Biochemist: A lysine sits among glutamates on the strands of this site, which belongs to a bacterial lipid/polyisoprenoid-binding YceI-like domain-containing protein. The binder is a nanobody, numbered sequentially rather than by an antibody scheme.

The target is: MSVPIPAGTYVIDPSHTEVGFVARHAMVTKVRGYFRAVEGQIVVADEFANSSATATMKVDSVDTGNGDRDGHLKSADFFDAENTPEITFVSTGIKDVKGDEFTLVGDLTIKGITKPVELETEFNGAATDPFGNARIGFSAETEVEREDWGLTWNAALETGGVLVSKKIKLVLDISAIKQA

The starting nanobody is: QVQLVESGGGLVQPGGSLRLSCAASGFVLRASAMNWVRQPPGKGLEWVSGITAKGDTITYADSVEGRFTIIRDNDKKMVYLQMTSLKTEDTAVYYCAKDVFPDDIGNEDNLDFDSEGQGTQVTVSS

The predicted pose of the binder on its target:
Amino acid sequence: MSVPIPAGTYVIDPSHTEVGFVARHAMVTKVRGYFRAVEGQIVVADEFANSSATATMKVDSVDTGNGDRDGHLKSADFFDAENTPEITFVSTGIKDVKGDEFTLVGDLTIKGITKPVELETEFNGAATDPFGNARIGFSAETEVEREDWGLTWNAALETGGVLVSKKIKLVLDISAIKQA
Amino acid sequence: QVQLVESGGGLVQPGGSLRLSCAASGFVLRASAMNWVRQPPGKGLEWVSGITAKGDTITYADSVEGRFTIIRDNDKKMVYLQMTSLKTEDTAVYYCAKDVFPDDIGNEDNLDFDSEGQGTQVTVSS
């Protein structure tokens, strides 16, 4: 089974890409954040299952819409941007290809700790943009346990529970441009 | 971006039936919990029903339980609401709503969803 994408190297377009995450705060509300600085590439092979992807996100680009929270996330209590300024993903395989859907397997490194993740991924289509670039899009999602990467900071609520959930949803909308 | 497009609304007499459809694109439907919410005339949003990403938990508001059925079809990228025994109180704009967490469906006290569609009007009138 193959996804109908022309083979080639595509570079992630950061201005049309969102690398997002969602956590629950105080067990009742969602906090959404993004890493605004992303770079990477997608290599589409002739046999799609041999395709690969890499991405690098800058911890300093974290944006939850709250400056005090963003500052805390960058601190040594959490992401430790001073010593571990980048989050990286390096794909290791593709499985379960069905039409436009597939699972992208890879190694996610946060705070110097590398763990495998499986991204449920959908190819959204290809187009030629108004500037003549061949462009492809993907949506990808997965749920992770933040403590697997040593992100263990939390404050106990006076009523019990935790301030920020341990399960984090990663939500990705990727746009990439084919290289000549 | 997330797109949810509702359809299937219309005018129906009390006791009638309708099937609402929600076409989903721009996100991974199989990884998302899905809900129906509604807005009666002159009122705020009310949660109607929810279904987990796996489809293993389905819940309904008390006012519609036994009359409405939520259905997801991940292969067709569709979510449905089958409505039967409609009452005038069911008159509302109905919205399909997505939640990023696969097990996190709404309830009568929780309407915190990530995205909703444009809605489809259901009018139950003699």

Structural biologist: Every structure and outcome here is computed from a predicted interface, not measured.

Biochemist: The first mutant pairs A31D with S32N. Binder A31 makes a backbone hydrogen bond to that lysine, target K169, and S32 grazes target E141. What happens?

Structural biologist: Predicted affinity decreases sharply, and no reliable complex emerges. Aspartate may be repelled by nearby target glutamates, but either mutation could be responsible.

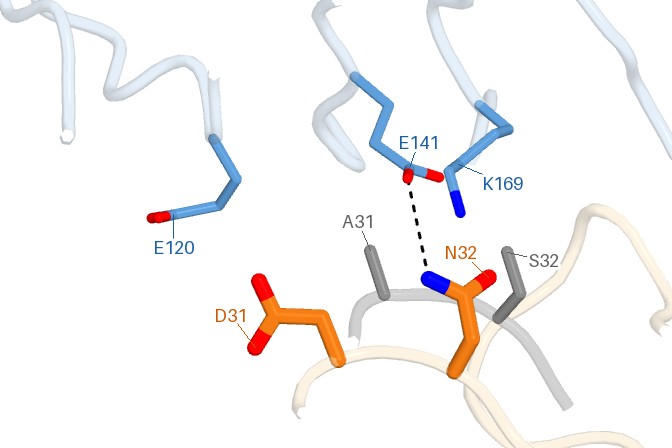
A31D and S32N, with old side chains gray, new ones orange, and target E120, E141 and K169 blue. Here and below, any dashes link polar atoms that lie close in one sampled model; a bond that most other predictions lack is treated as absent in the text.

Biochemist: What about F101L? That phenylalanine rests against target V22, A23, R24, K30 and K169.

Structural biologist: The mutant is predicted to bind worse, and its placement becomes uncertain. Leucine probably covers this broad patch less well than a flat ring.

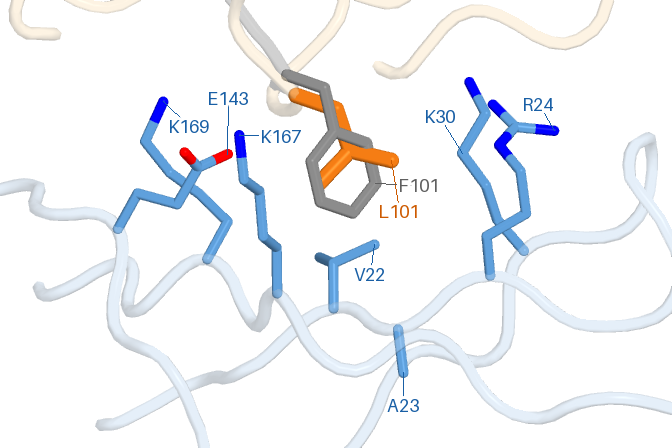
F101L beside target V22, A23, R24, K30 and K169.

Biochemist: And T52S, where the threonine has no consistent target contact?

Structural biologist: Predicted affinity is essentially unchanged. Serine finds no partner either, so the methyl group seems unimportant. The starting design remains the incumbent, our best so far.

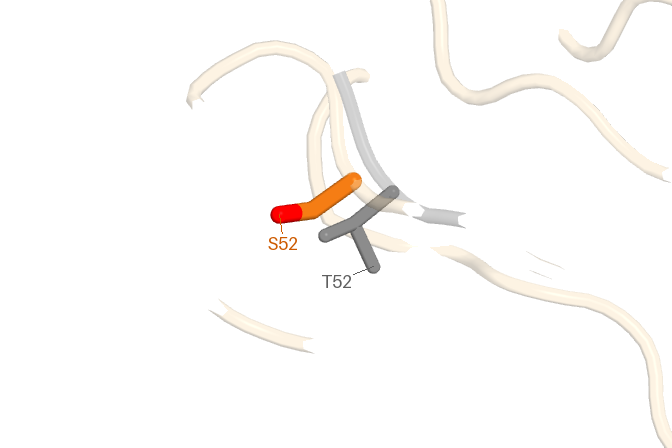
T52S, with no target residue close enough to show.

Biochemist: Take R30Y with A31W. Binder R30 forms salt bridges with target E101 and E120, and A31 has its backbone bond to target K169.

Structural biologist: That is a large predicted loss, with no dependable binding mode. Lost charge pairing or crowding by tryptophan could each explain it.

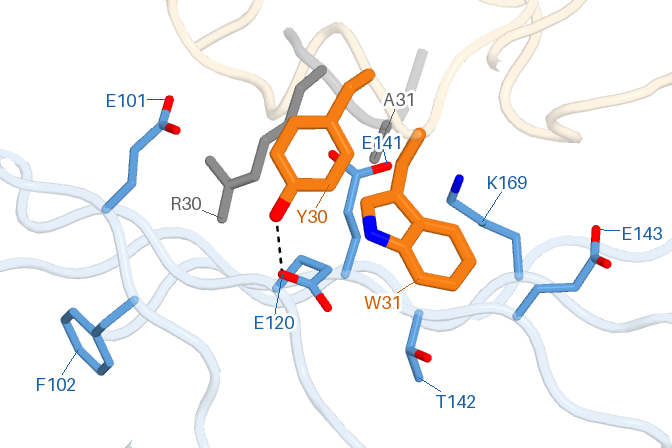
R30Y and A31W near target E101, E120, E141 and K169.

Biochemist: How about G26S with S32K? The glycine's backbone bonds to target S139, while S32 skims target E141.

Structural biologist: Together they are expected to reduce affinity greatly, and the binder cannot be placed with confidence. Serine might disturb the loop's shape, or lysine might not fit.

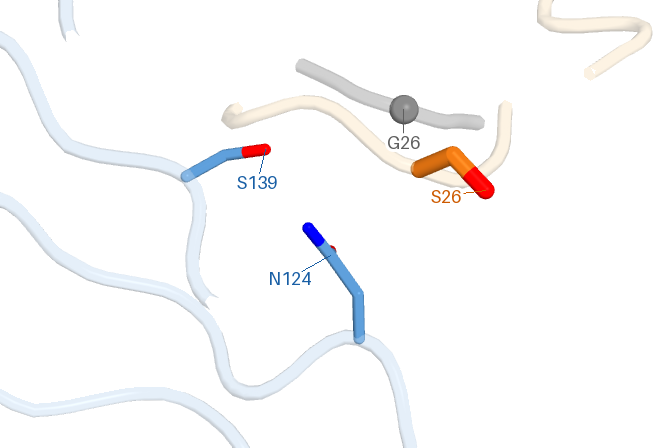
G26S beside target N124 and S139.

Biochemist: And V28N with F113Y? Binder V28 lies against target E120, S139, A140 and E141, with a backbone bond to E141. Binder F113 just brushes target K30.

Structural biologist: This mutant is predicted to bind far worse and yields no convincing complex. Burying a polar amide in place of valine is a plausible cause, though F113Y may contribute.

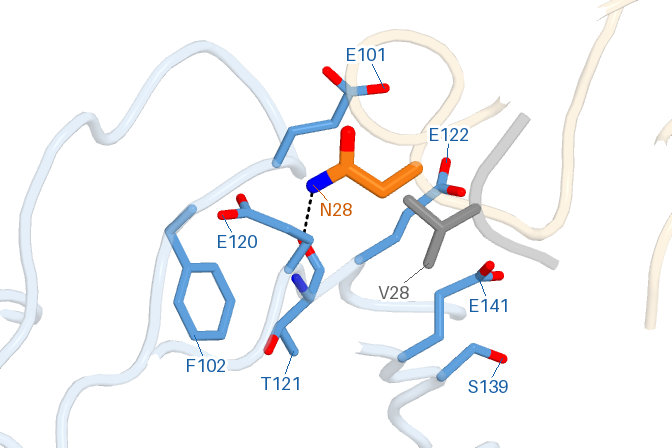
V28N among target E120, T121, S139 and E141.

Biochemist: What does D104S do? The aspartate forms a salt bridge with target R24.

Structural biologist: Predicted affinity increases, and this mutant becomes the incumbent. Serine hydrogen-bonds to the same arginine, perhaps keeping a polar contact at a lower cost in shedding water.

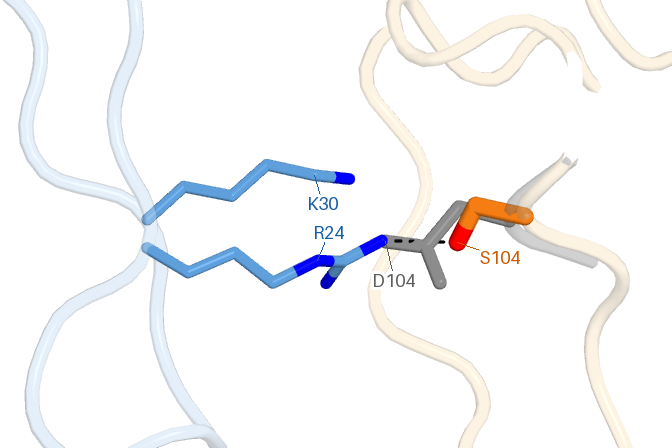
D104S near target R24 and K30.

Biochemist: On that background, what about F101W, at the ring that meets target V22, A23, R24, K30 and K169?

Structural biologist: It is expected to reduce affinity. Tryptophan reaches target E143, K167 and I168 as well, but leaves K30. Since leucine also fares worse, the patch seems to suit phenylalanine's size and shape.

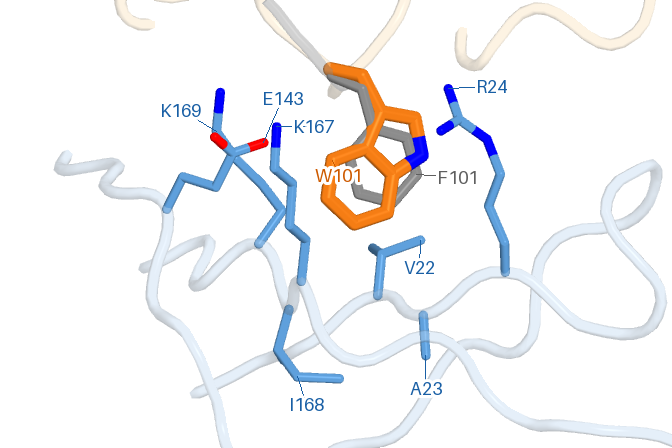
F101W with target V22, R24, E143, K167, I168 and K169.

Biochemist: Consider F27G with I58T. Binder F27 lightly contacts target E122, S139 and E141, and I58 has no regular target partner.

Structural biologist: The pair gives a predicted gain, and both mutations join D104S in the incumbent. Glycine only skims target E122, N124 and S139, and threonine makes no lasting contact. Elsewhere, binder Q1 gains a backbone bond to target D173, while binder S32 and K98 engage target E141 through a hydrogen bond and a salt bridge. Binder K77 loses its bridge to target E101, but binder D103 no longer sits near the like charge of target E143. Removing the ring may let the loop settle differently, although this mutant alone cannot assign credit.

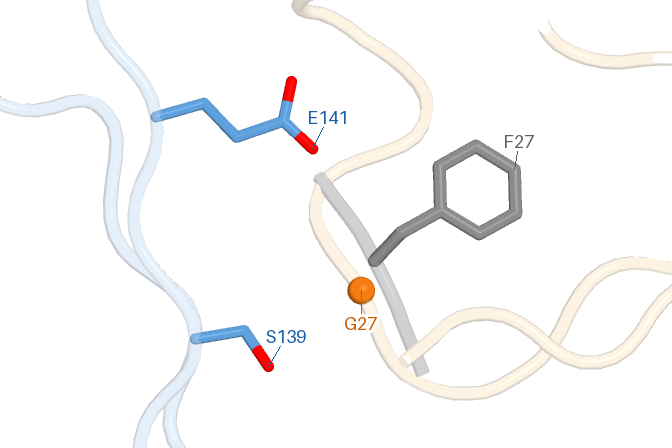
F27G beside target S139 and E141.

Biochemist: What of V28Y? That binder valine still nestles against target E120, S139, A140 and E141.

Structural biologist: Predicted affinity decreases steeply. Tyrosine lies against target E101, E120, T121 and E141. Binder R30 loses its bridge to target E120 and its bonds to the backbones of target F102 and T121, and ends up near the positive target K98. The bulky ring probably displaces the arginine.

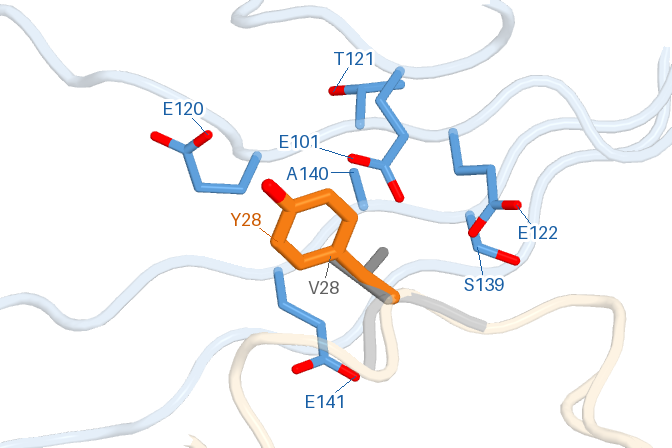
V28Y among target E101, E120, T121 and E141.

Biochemist: And P102H, where the proline leans on target E143?

Structural biologist: It is predicted to bind much worse. Histidine keeps that contact and adds a backbone bond to target E143 and a hydrogen bond to target K169. Other contacts form too, but binder V28 leaves target A140, binder V100 leaves target V171, and binder D112 loses its bridge to target R32. Proline's rigidity may matter more than the added bonds.

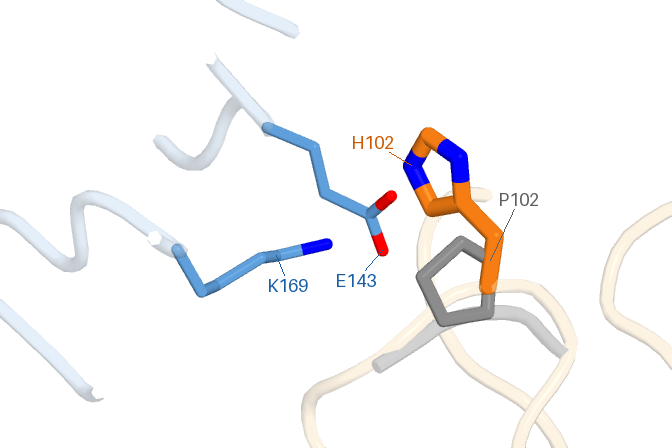
P102H beside target E143 and K169.

Biochemist: What if G27F restores the ring while T58 stays? The glycine only grazes target E122, N124 and S139.

Structural biologist: That brings a predicted loss. Phenylalanine brushes target E122, S139 and E141 again, and binder K77 regains target E101, but the new bonds from binder Q1, S32 and K98 disappear. This ties those bonds to glycine, likely through loop shape.

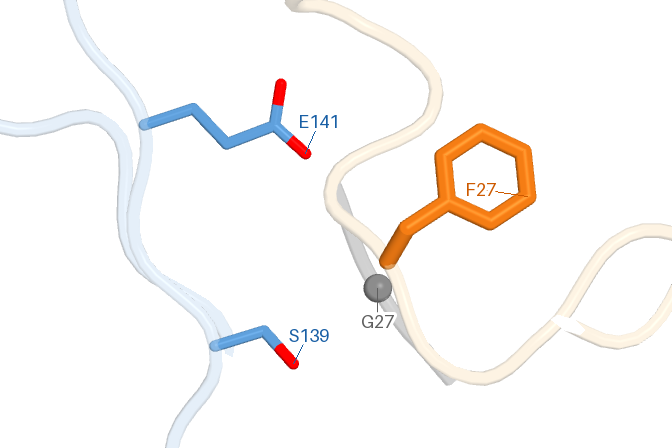
G27F near target S139 and E141.

Biochemist: How does G106D fare? That glycine has no stable contact with the target.

Structural biologist: It is expected to enhance affinity and enters the incumbent. Aspartate has no steady partner either, and binder S104 loses its bond to target R24, so the contacts do not explain the gain.

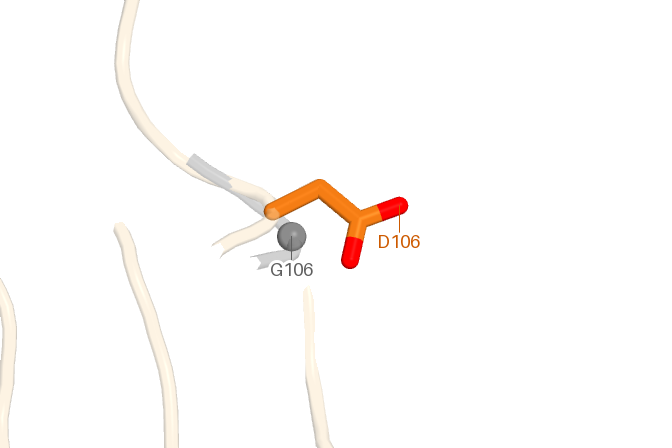
G106D, with no target residue near enough to draw.

Biochemist: And G27F with D106 present? Binder G27 now makes a backbone hydrogen bond to target N124.

Structural biologist: Here the predicted loss is large. That bond gives way to glancing contacts with target E122, S139 and E141. Binder V28, R30 and S32 lose their links to target T121, E122 and E141, respectively, though binder A31 and K77 gain contacts. Again, the ring seems to seat the loop less well.

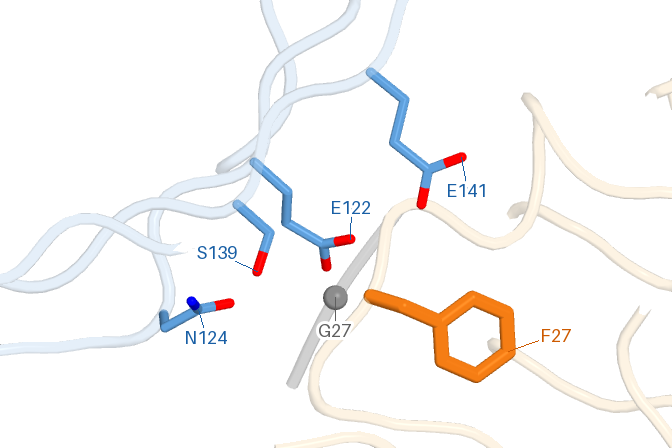
G27F with target E122, N124, S139 and E141.

Biochemist: What about D99Y? The aspartate pairs with the charge of target K30.

Structural biologist: Predicted affinity decreases greatly, with no trustworthy arrangement of the partners. The salt bridge probably matters, although tyrosine's bulk could also interfere.

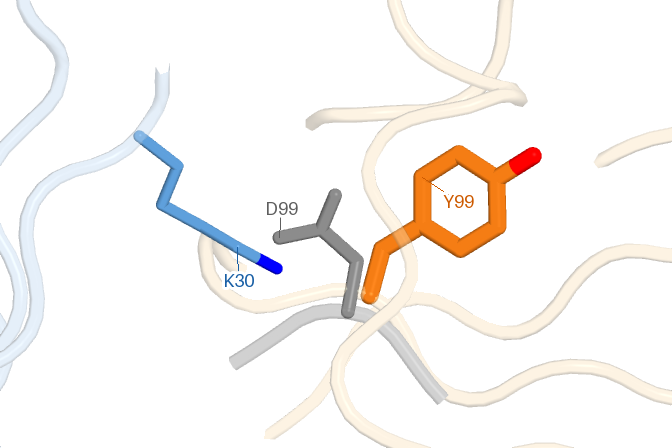
D99Y beside target K30.

Biochemist: And R30N? Binder R30 now bridges to target E101, E120 and E122 and bonds to the backbones of target F102 and T121.

Structural biologist: The mutant is predicted to bind far worse. Asparagine scarcely reaches target E101 and E120, presumably lacking the length and charge to hold that acidic cluster.

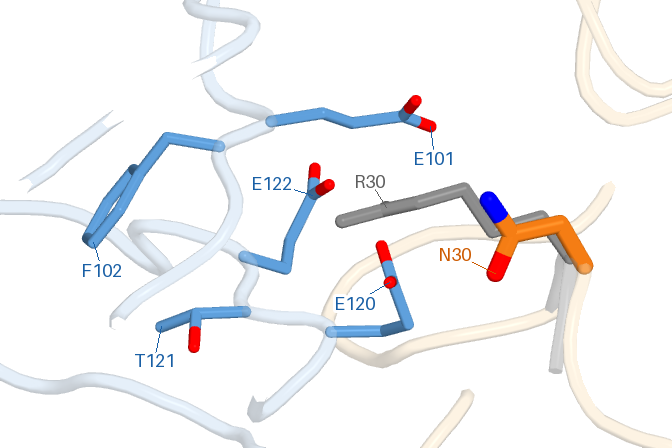
R30N among target E101, F102, E120, T121 and E122.

Biochemist: Which design comes out best overall?

Structural biologist: The incumbent carrying F27G, I58T, D104S and G106D. It is predicted to bind far better than the start, with a confidently modelled interface.

Its sequence is: QVQLVESGGGLVQPGGSLRLSCAASGGVLRASAMNWVRQPPGKGLEWVSGITAKGDTTTYADSVEGRFTIIRDNDKKMVYLQMTSLKTEDTAVYYCAKDVFPDSIDNEDNLDFDSEGQGTQVTVSS

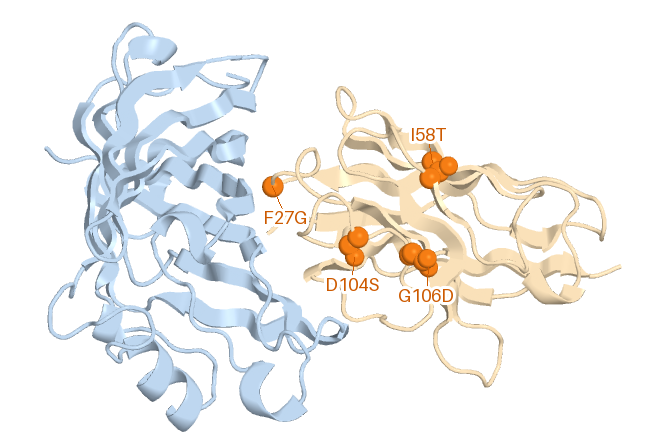
The final complex, with the target pale blue, the binder pale orange and side chains that differ from the start as orange spheres.

Biochemist: So what does this target want from a binder?

Structural biologist: The predictions favor a long, positive R30 against target E101, E120 and E122, with a compact, nonpolar binder V28 and glycine at 27. Small A31 and S32 fit near target K169 and E141, though they, like binder G26, are changed only in paired mutations.

In the binder's long loop, they favor an acidic D99 facing target K30, V100 and a phenyl ring at 101 over target V22 and K169, and proline at 102 against target E143. Binder D112 and D114 add salt bridges to target R32, but neither they nor V100 are varied. Serine at 104 and aspartate at 106 are preferred for less clear reasons.

The models argue against aromatic rings at binder positions 27, 28 and 99, a short neutral residue at 30, leucine or tryptophan at 101, and histidine at 102. An added contact need not raise predicted affinity, especially when neighboring residues lose theirs.